Researcher: How does a small protein grip a site that combines a strand's backbone hydrogen bonds, nonpolar side chains and charges of both signs? The target is an esterase from Campylobacterota, possibly just one domain of it, and the design is a 69-residue minibinder.

Target sequence: MILYIHGFKSCGRGNKSRALQSYFGDVVAPDLPPSPSKAIHELEKIIQSSEVDLLVGSSLGGYYATYLGQKYDIKAVLINPSTRPFETLKPYIGWQERFCDEDMFEWKEEYIKELFNYDTNNLKKHLFLVLLQTGDEVLDYRIALKKYENQRRIVEYGGNHRFENIEDYLCMIKRFREGNGSHRSV

Starting binder: MLYKLVVFNMNSKEETEHFIDVDTMPEVYRSVFEVLIDFPSLETDNFIVNIFKFMDGEYKLIKAIEKKK

Computed backbone of the complex, before any changes:
């Protein structure tokens, strides 16, 4: 089973989770609460109660997927991942509107403190496939490039933060998920 | 549609060209990754792949992808 982890102000339902579901089947994409600790708790319940063999995280969801992948020894695909959300999401303290349904939530200062608990270092080699686009207008891709320096990183020139061509990567994601005893997947 | 993949090994400075005829960008990307996995140096070296599409009588660069470690 694939567990999709959405980003800040997003939902489980979206273009990326639909593309994954269409190609792989058996994708779970929960709507996460705003609290990082509650979001991690919900994701852990799914991991502990199901046969999750791949995480796919976008932006803030990539930050969560890094922590969970390392903790549970699960492969993760990281799409334009956030690496320092305790810095980049601090300006968003206050009321926010979700992209998917325009529902309101409060991004609280205490959530910034919670994010620090999931900062993950000394990453296991071969656990992560990092997909970056140099045109990311929200996050500097070079910061993620350095954070994941011992991981396979695919850098597409151009693109944007939304990573609108995930369909182009589905074959690579499949090879990464399956692994090859005699050959390594790209 | 006709594409040219120019695969450059950033460590050895070696370059290869691959010509493909496919209909969709997912097929182009699949071809890029299939070519890359055939290199014995894939695990140790960095690669850049320049993707050209044949348009108006010439190959025009449409995408560049770098595989790091």

Modeller: The binder lays its fourth strand along the target's strand at R153 to Y157, and its first helix against the target's helix at D168 to R175. Every structure here is computed, and every verdict on binding is a prediction drawn from a modelled interface, not a measurement. Each step alters the best design so far, the template, and is compared with it. Changes are always in the binder.

Researcher: What does I65->F do? This fourth-strand isoleucine only grazes target I154 through Y157.

Modeller: It is predicted to bind far worse. The ring rests against target I154 and E156, while binder I37 loses target V186. The extra bulk may disturb the fit.

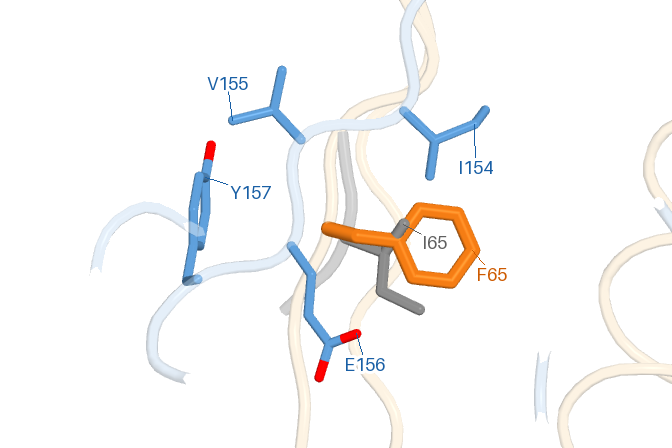
I65->F beside target I154 to Y157, with the old side chain gray, the new one orange and target residues blue. Here and below, any dashes link polar atoms that lie close in one sampled model; a bond that most other predictions lack is treated as absent in the text.

Researcher: And Y29->K, in the first helix? The tyrosine hydrogen-bonds to target E156 and lies against it, D168 and Y169.

Modeller: That is a large predicted loss, and the binder cannot be placed reliably. Lysine might seem suited to acidic neighbours, but its charge probably cannot replace the ring's packing and the hydroxyl's hydrogen bond.

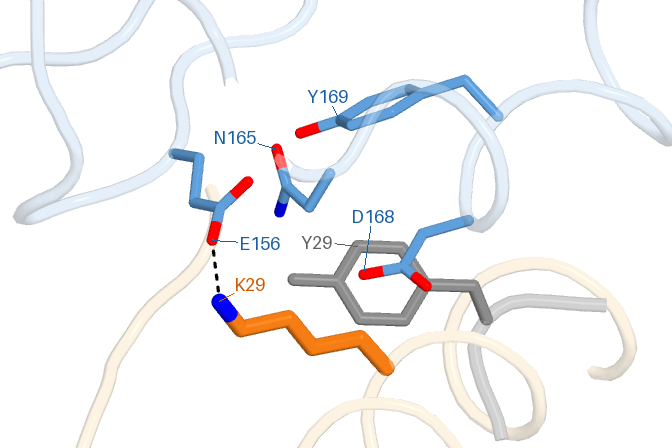
Y29->K with target E156, D168 and Y169.

Researcher: In the same helix, F33 rests on target Y169 and M172. What about F33->L?

Modeller: It is expected to enhance affinity, and becomes the template. Leucine meets target C171, M172 and R175, although binder I37 stops packing against target V186, and binder K67 against target R152. A smaller, branched group may fit this helical surface better.

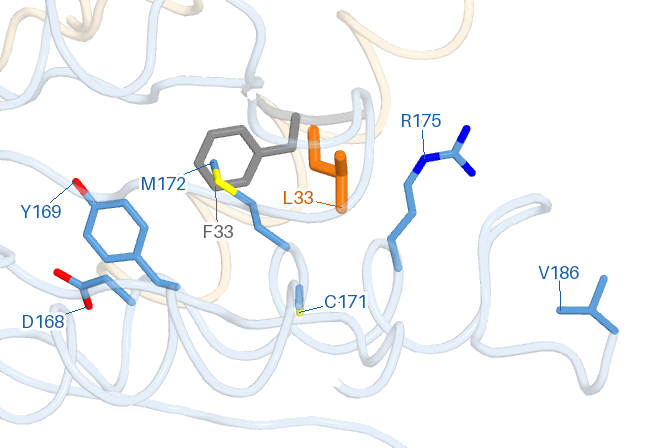
F33->L with target Y169, C171, M172 and R175.

Researcher: How about K68->L? This fourth-strand lysine touches target L145 and R153, and pairs with the latter's backbone.

Modeller: A predicted gain, also carried forward. Leucine keeps the backbone bond and packing at target R153; binder E66 now leans on target Y157, and binder K67 on target R152. Removing a positive charge beside an arginine plausibly helps.

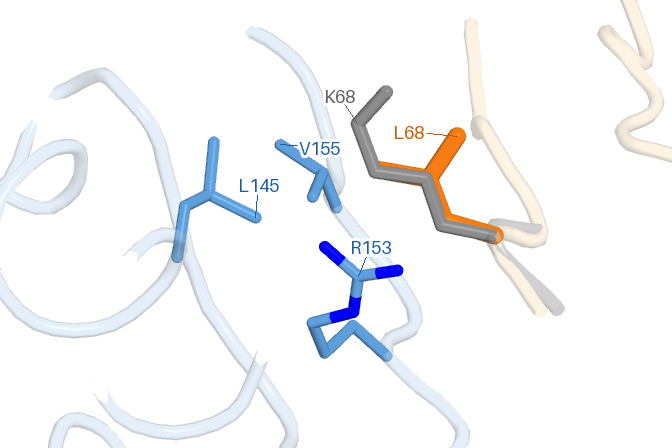
K68->L with target L145, R153 and V155.

Researcher: Loop residue K69 brushes target Q151, R152 and R153. What follows from K69->R?

Modeller: Predicted binding is about the same, so the template stays. Binder Y29 picks up target M172, but the arginine remains as peripheral as the lysine, with the same charge.

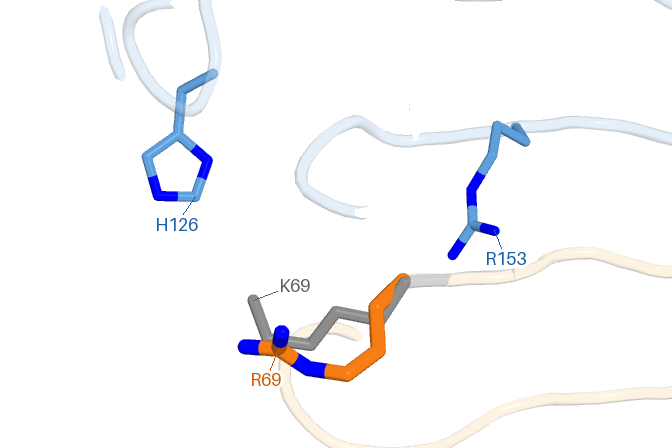
K69->R with target H126 and R153.

Researcher: What about I37->A together with E66->L? In the helix, I37 now rests on target R175. In the strand, E66 pairs with target V155's backbone, and both touches and hydrogen-bonds to target Y157.

Modeller: The pair is expected to reduce affinity. A37 makes a backbone hydrogen bond to target H183 but gives up the R175 packing. L66 keeps the strand pairing and leans on target V155 instead of Y157, while binder P26 loses target E167. Either change could be responsible.

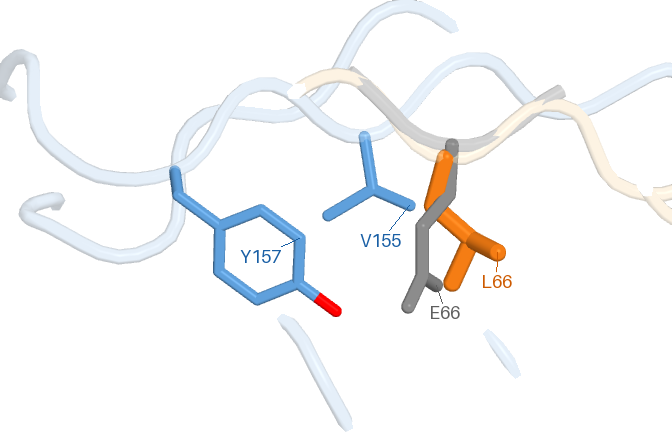
E66->L with target V155 and Y157.

Researcher: And L42->I, at a loop position that just reaches target R152?

Modeller: No real difference is predicted, and leucine stays. Isoleucine makes the same glancing contact, so branching probably matters little here.

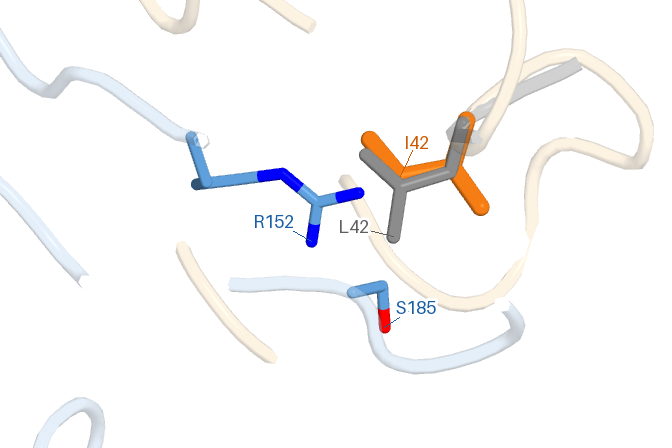
L42->I with target R152 and S185.

Researcher: What does E66->I do alone, given the glutamate's bonds to target V155 and Y157?

Modeller: It is predicted to be tolerated, without displacing the template. The hydrogen bond to target Y157 goes while the backbone bond to V155 survives, suggesting that the glutamate side chain is dispensable.

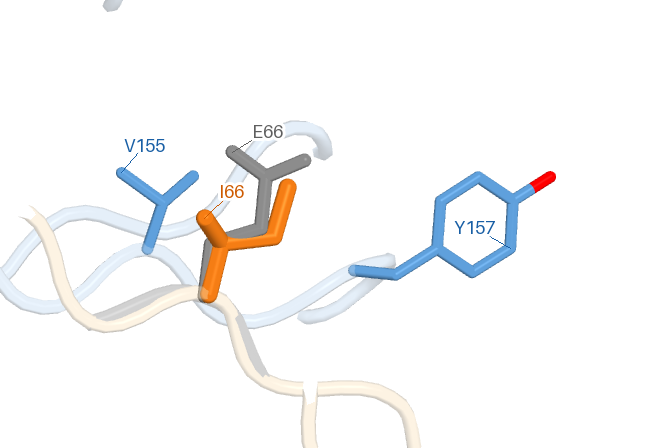
E66->I with target V155 and Y157.

Researcher: Suppose E66->V, at that same position, comes with R30->Y, whose helical arginine lies against target C171?

Modeller: Predicted affinity hardly moves, and neither is kept. Y30 still meets target C171, and V66 holds target V155's backbone while touching Y157. Preserving those contacts may be enough.

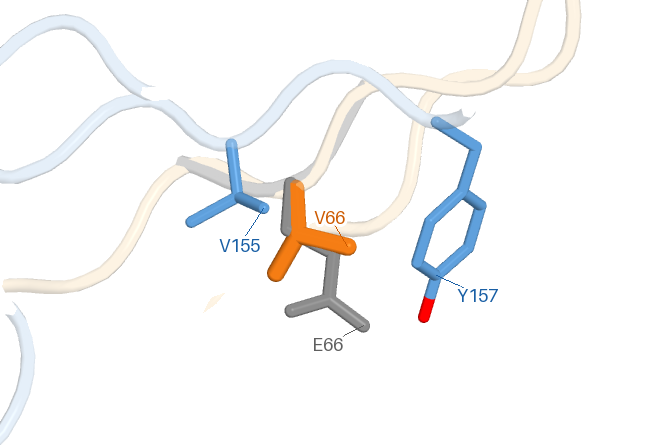
E66->V with target V155 and Y157.

Researcher: V6, in the binder's first strand, has no lasting contact with the target. How does V6->I fare?

Modeller: It is predicted to be neutral, leaving the template as it is. Isoleucine does not engage the target either.

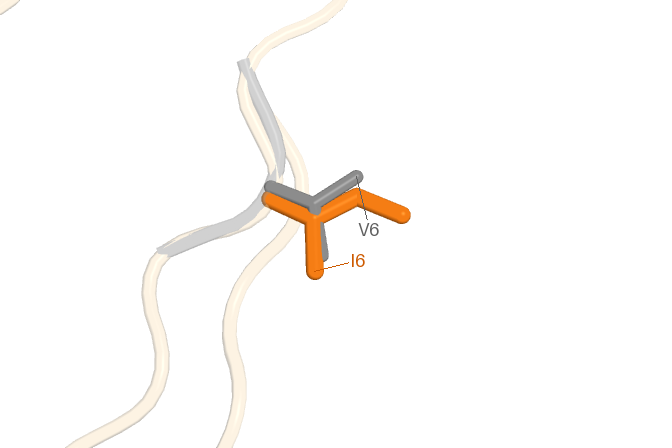
V6->I, with no target residue close enough to draw.

Researcher: What about M25->Y with V32->Y? Both are in the first helix, where M25 skims target D168 and V32 skims target M172.

Modeller: Together they are predicted to be highly damaging. Neither tyrosine makes more than a marginal contact, while binder P26 loses target E167 and D168, and binder R30 loses target C171. Added bulk may unseat the helix, though the two effects cannot be separated.

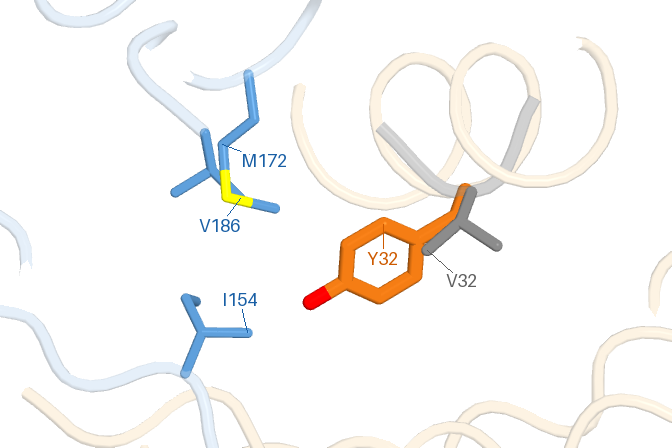
V32->Y with target I154, M172 and V186.

Researcher: Loop residue E43 forms a salt bridge with target R152. What happens with E43->I?

Modeller: Predicted affinity falls sharply. Isoleucine finds no stable partner, the binder shifts, and its P26 loses target E167. The charge pair probably helps hold the binder in position.

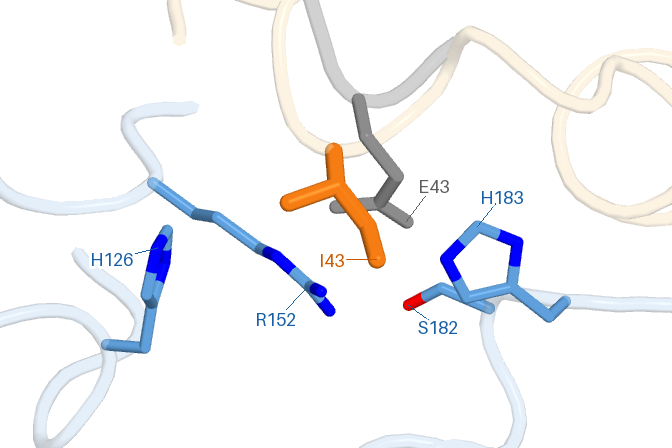
E43->I with target R152, S182 and H183.

Researcher: And R30->F alone, replacing the arginine that rests on target C171?

Modeller: It is predicted to bind about equally well, so arginine stays. Phenylalanine touches the same cysteine, as tyrosine does, which suggests this contact needs no charge.

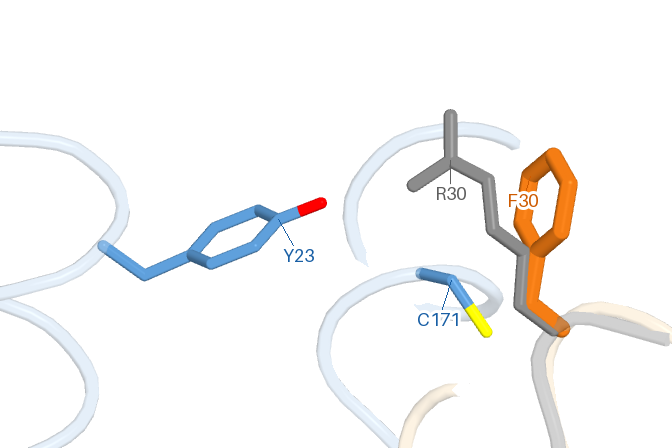
R30->F with target Y23 and C171.

Researcher: What does E66->M make of the glutamate's place beside target V155 and Y157?

Modeller: Expected affinity is essentially unchanged, as is the template. Methionine keeps the backbone bond to target V155 and lies against that residue. With isoleucine and valine also accommodated, I37->A looks the likelier cause of the earlier paired loss, although E66->L is never seen alone.

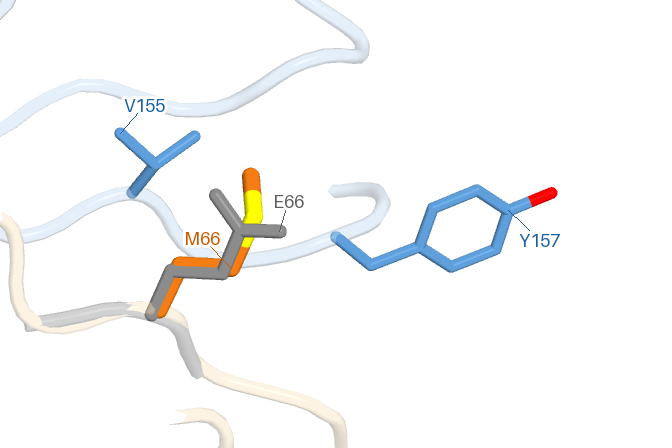
E66->M with target V155 and Y157.

Researcher: How does Y29->K fare on the template carrying L33 and L68? Here the tyrosine hydrogen-bonds to target E156 and contacts D168 and Y169.

Modeller: Again it is predicted to bind far worse, with no dependable placement. The two leucines apparently cannot compensate for losing the tyrosine.

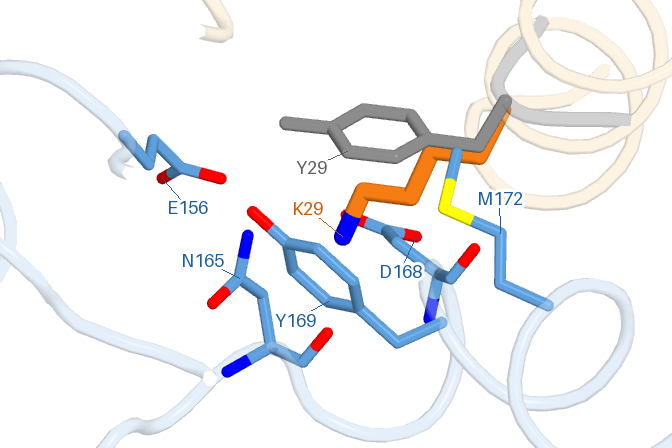
Y29->K laid onto the earlier design's pose, with target E156, D168, Y169 and M172.

Researcher: What about A64->K with K67->F, both in the fourth strand? A64 touches target Y157 and pairs with its backbone, while K67 lies against the similarly charged target R152.

Modeller: The pair is predicted to be advantageous and enters the template. K64 keeps alanine's contacts, and F67 settles against target I154 and M172. Binder Y29 also gains target M172, while binder R30 loses target C171. Trading charge repulsion for nonpolar packing is a plausible reason, but neither change is isolated.

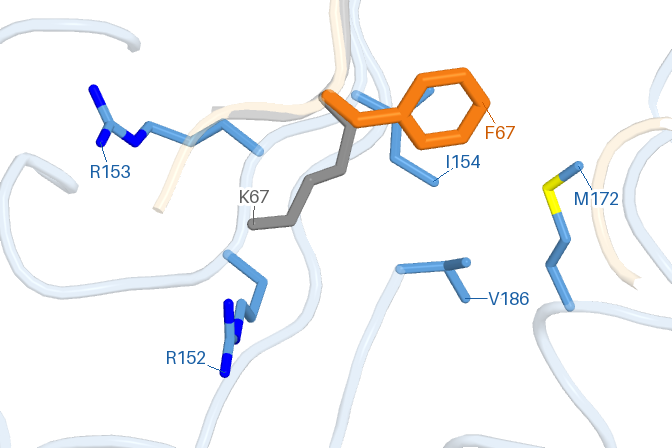
K67->F with target R152, I154 and M172.

Researcher: Binder K69 now sits near target R152's positive charge and makes a backbone hydrogen bond to R153. What does K69->R do in this setting?

Modeller: Predicted binding stays level, and lysine remains. Arginine keeps the bond and adds packing against target R152, but the like charges are still close.

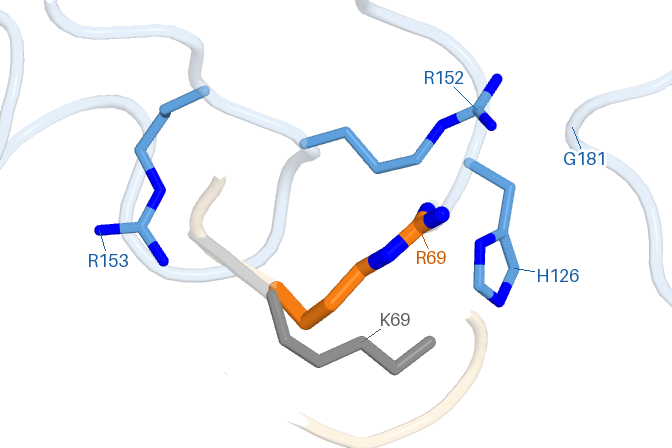
K69->R with target R152 and R153.

Researcher: Which design is best overall?

Modeller: The one carrying F33->L, K68->L, A64->K and K67->F. It is predicted to bind far better than the start, and its interface is modelled with confidence.

Final binder: MLYKLVVFNMNSKEETEHFIDVDTMPEVYRSVLEVLIDFPSLETDNFIVNIFKFMDGEYKLIKKIEFLK

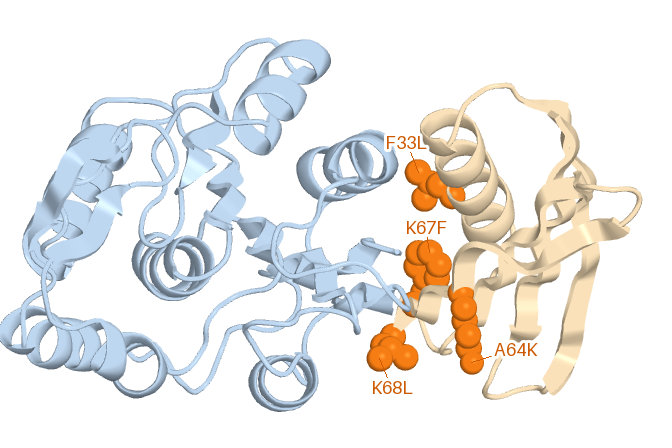
The final complex, with the target pale blue, the binder pale orange and side chains that differ from the start as orange spheres.

Researcher: What does this target want from a binder?

Modeller: The predictions favor a paired strand supported by a closely fitted helix. Binder positions 64, 66 and 68 bond to the backbones of target Y157, V155 and R153. Position 66 accepts several side chains, while 68 prefers leucine to lysine. Phenylalanine at 67, favored together with lysine at 64, covers target I154 and M172.

In the helix, they favor tyrosine at 29 for its ring and its hydrogen bond to target E156, leucine at 33 against target C171, M172 and R175, and probably isoleucine at 37. Position 30 accepts arginine or an aromatic ring. Glutamate at 43 supplies the salt bridge to target R152; binder K63 forms another with target E156, though it is never varied.

They argue against lysine at 29, a nonpolar replacement for the acid at 43, phenylalanine at 65, and tyrosines at 25 and 32 together. A light contact does not necessarily mean there is room for a larger side chain.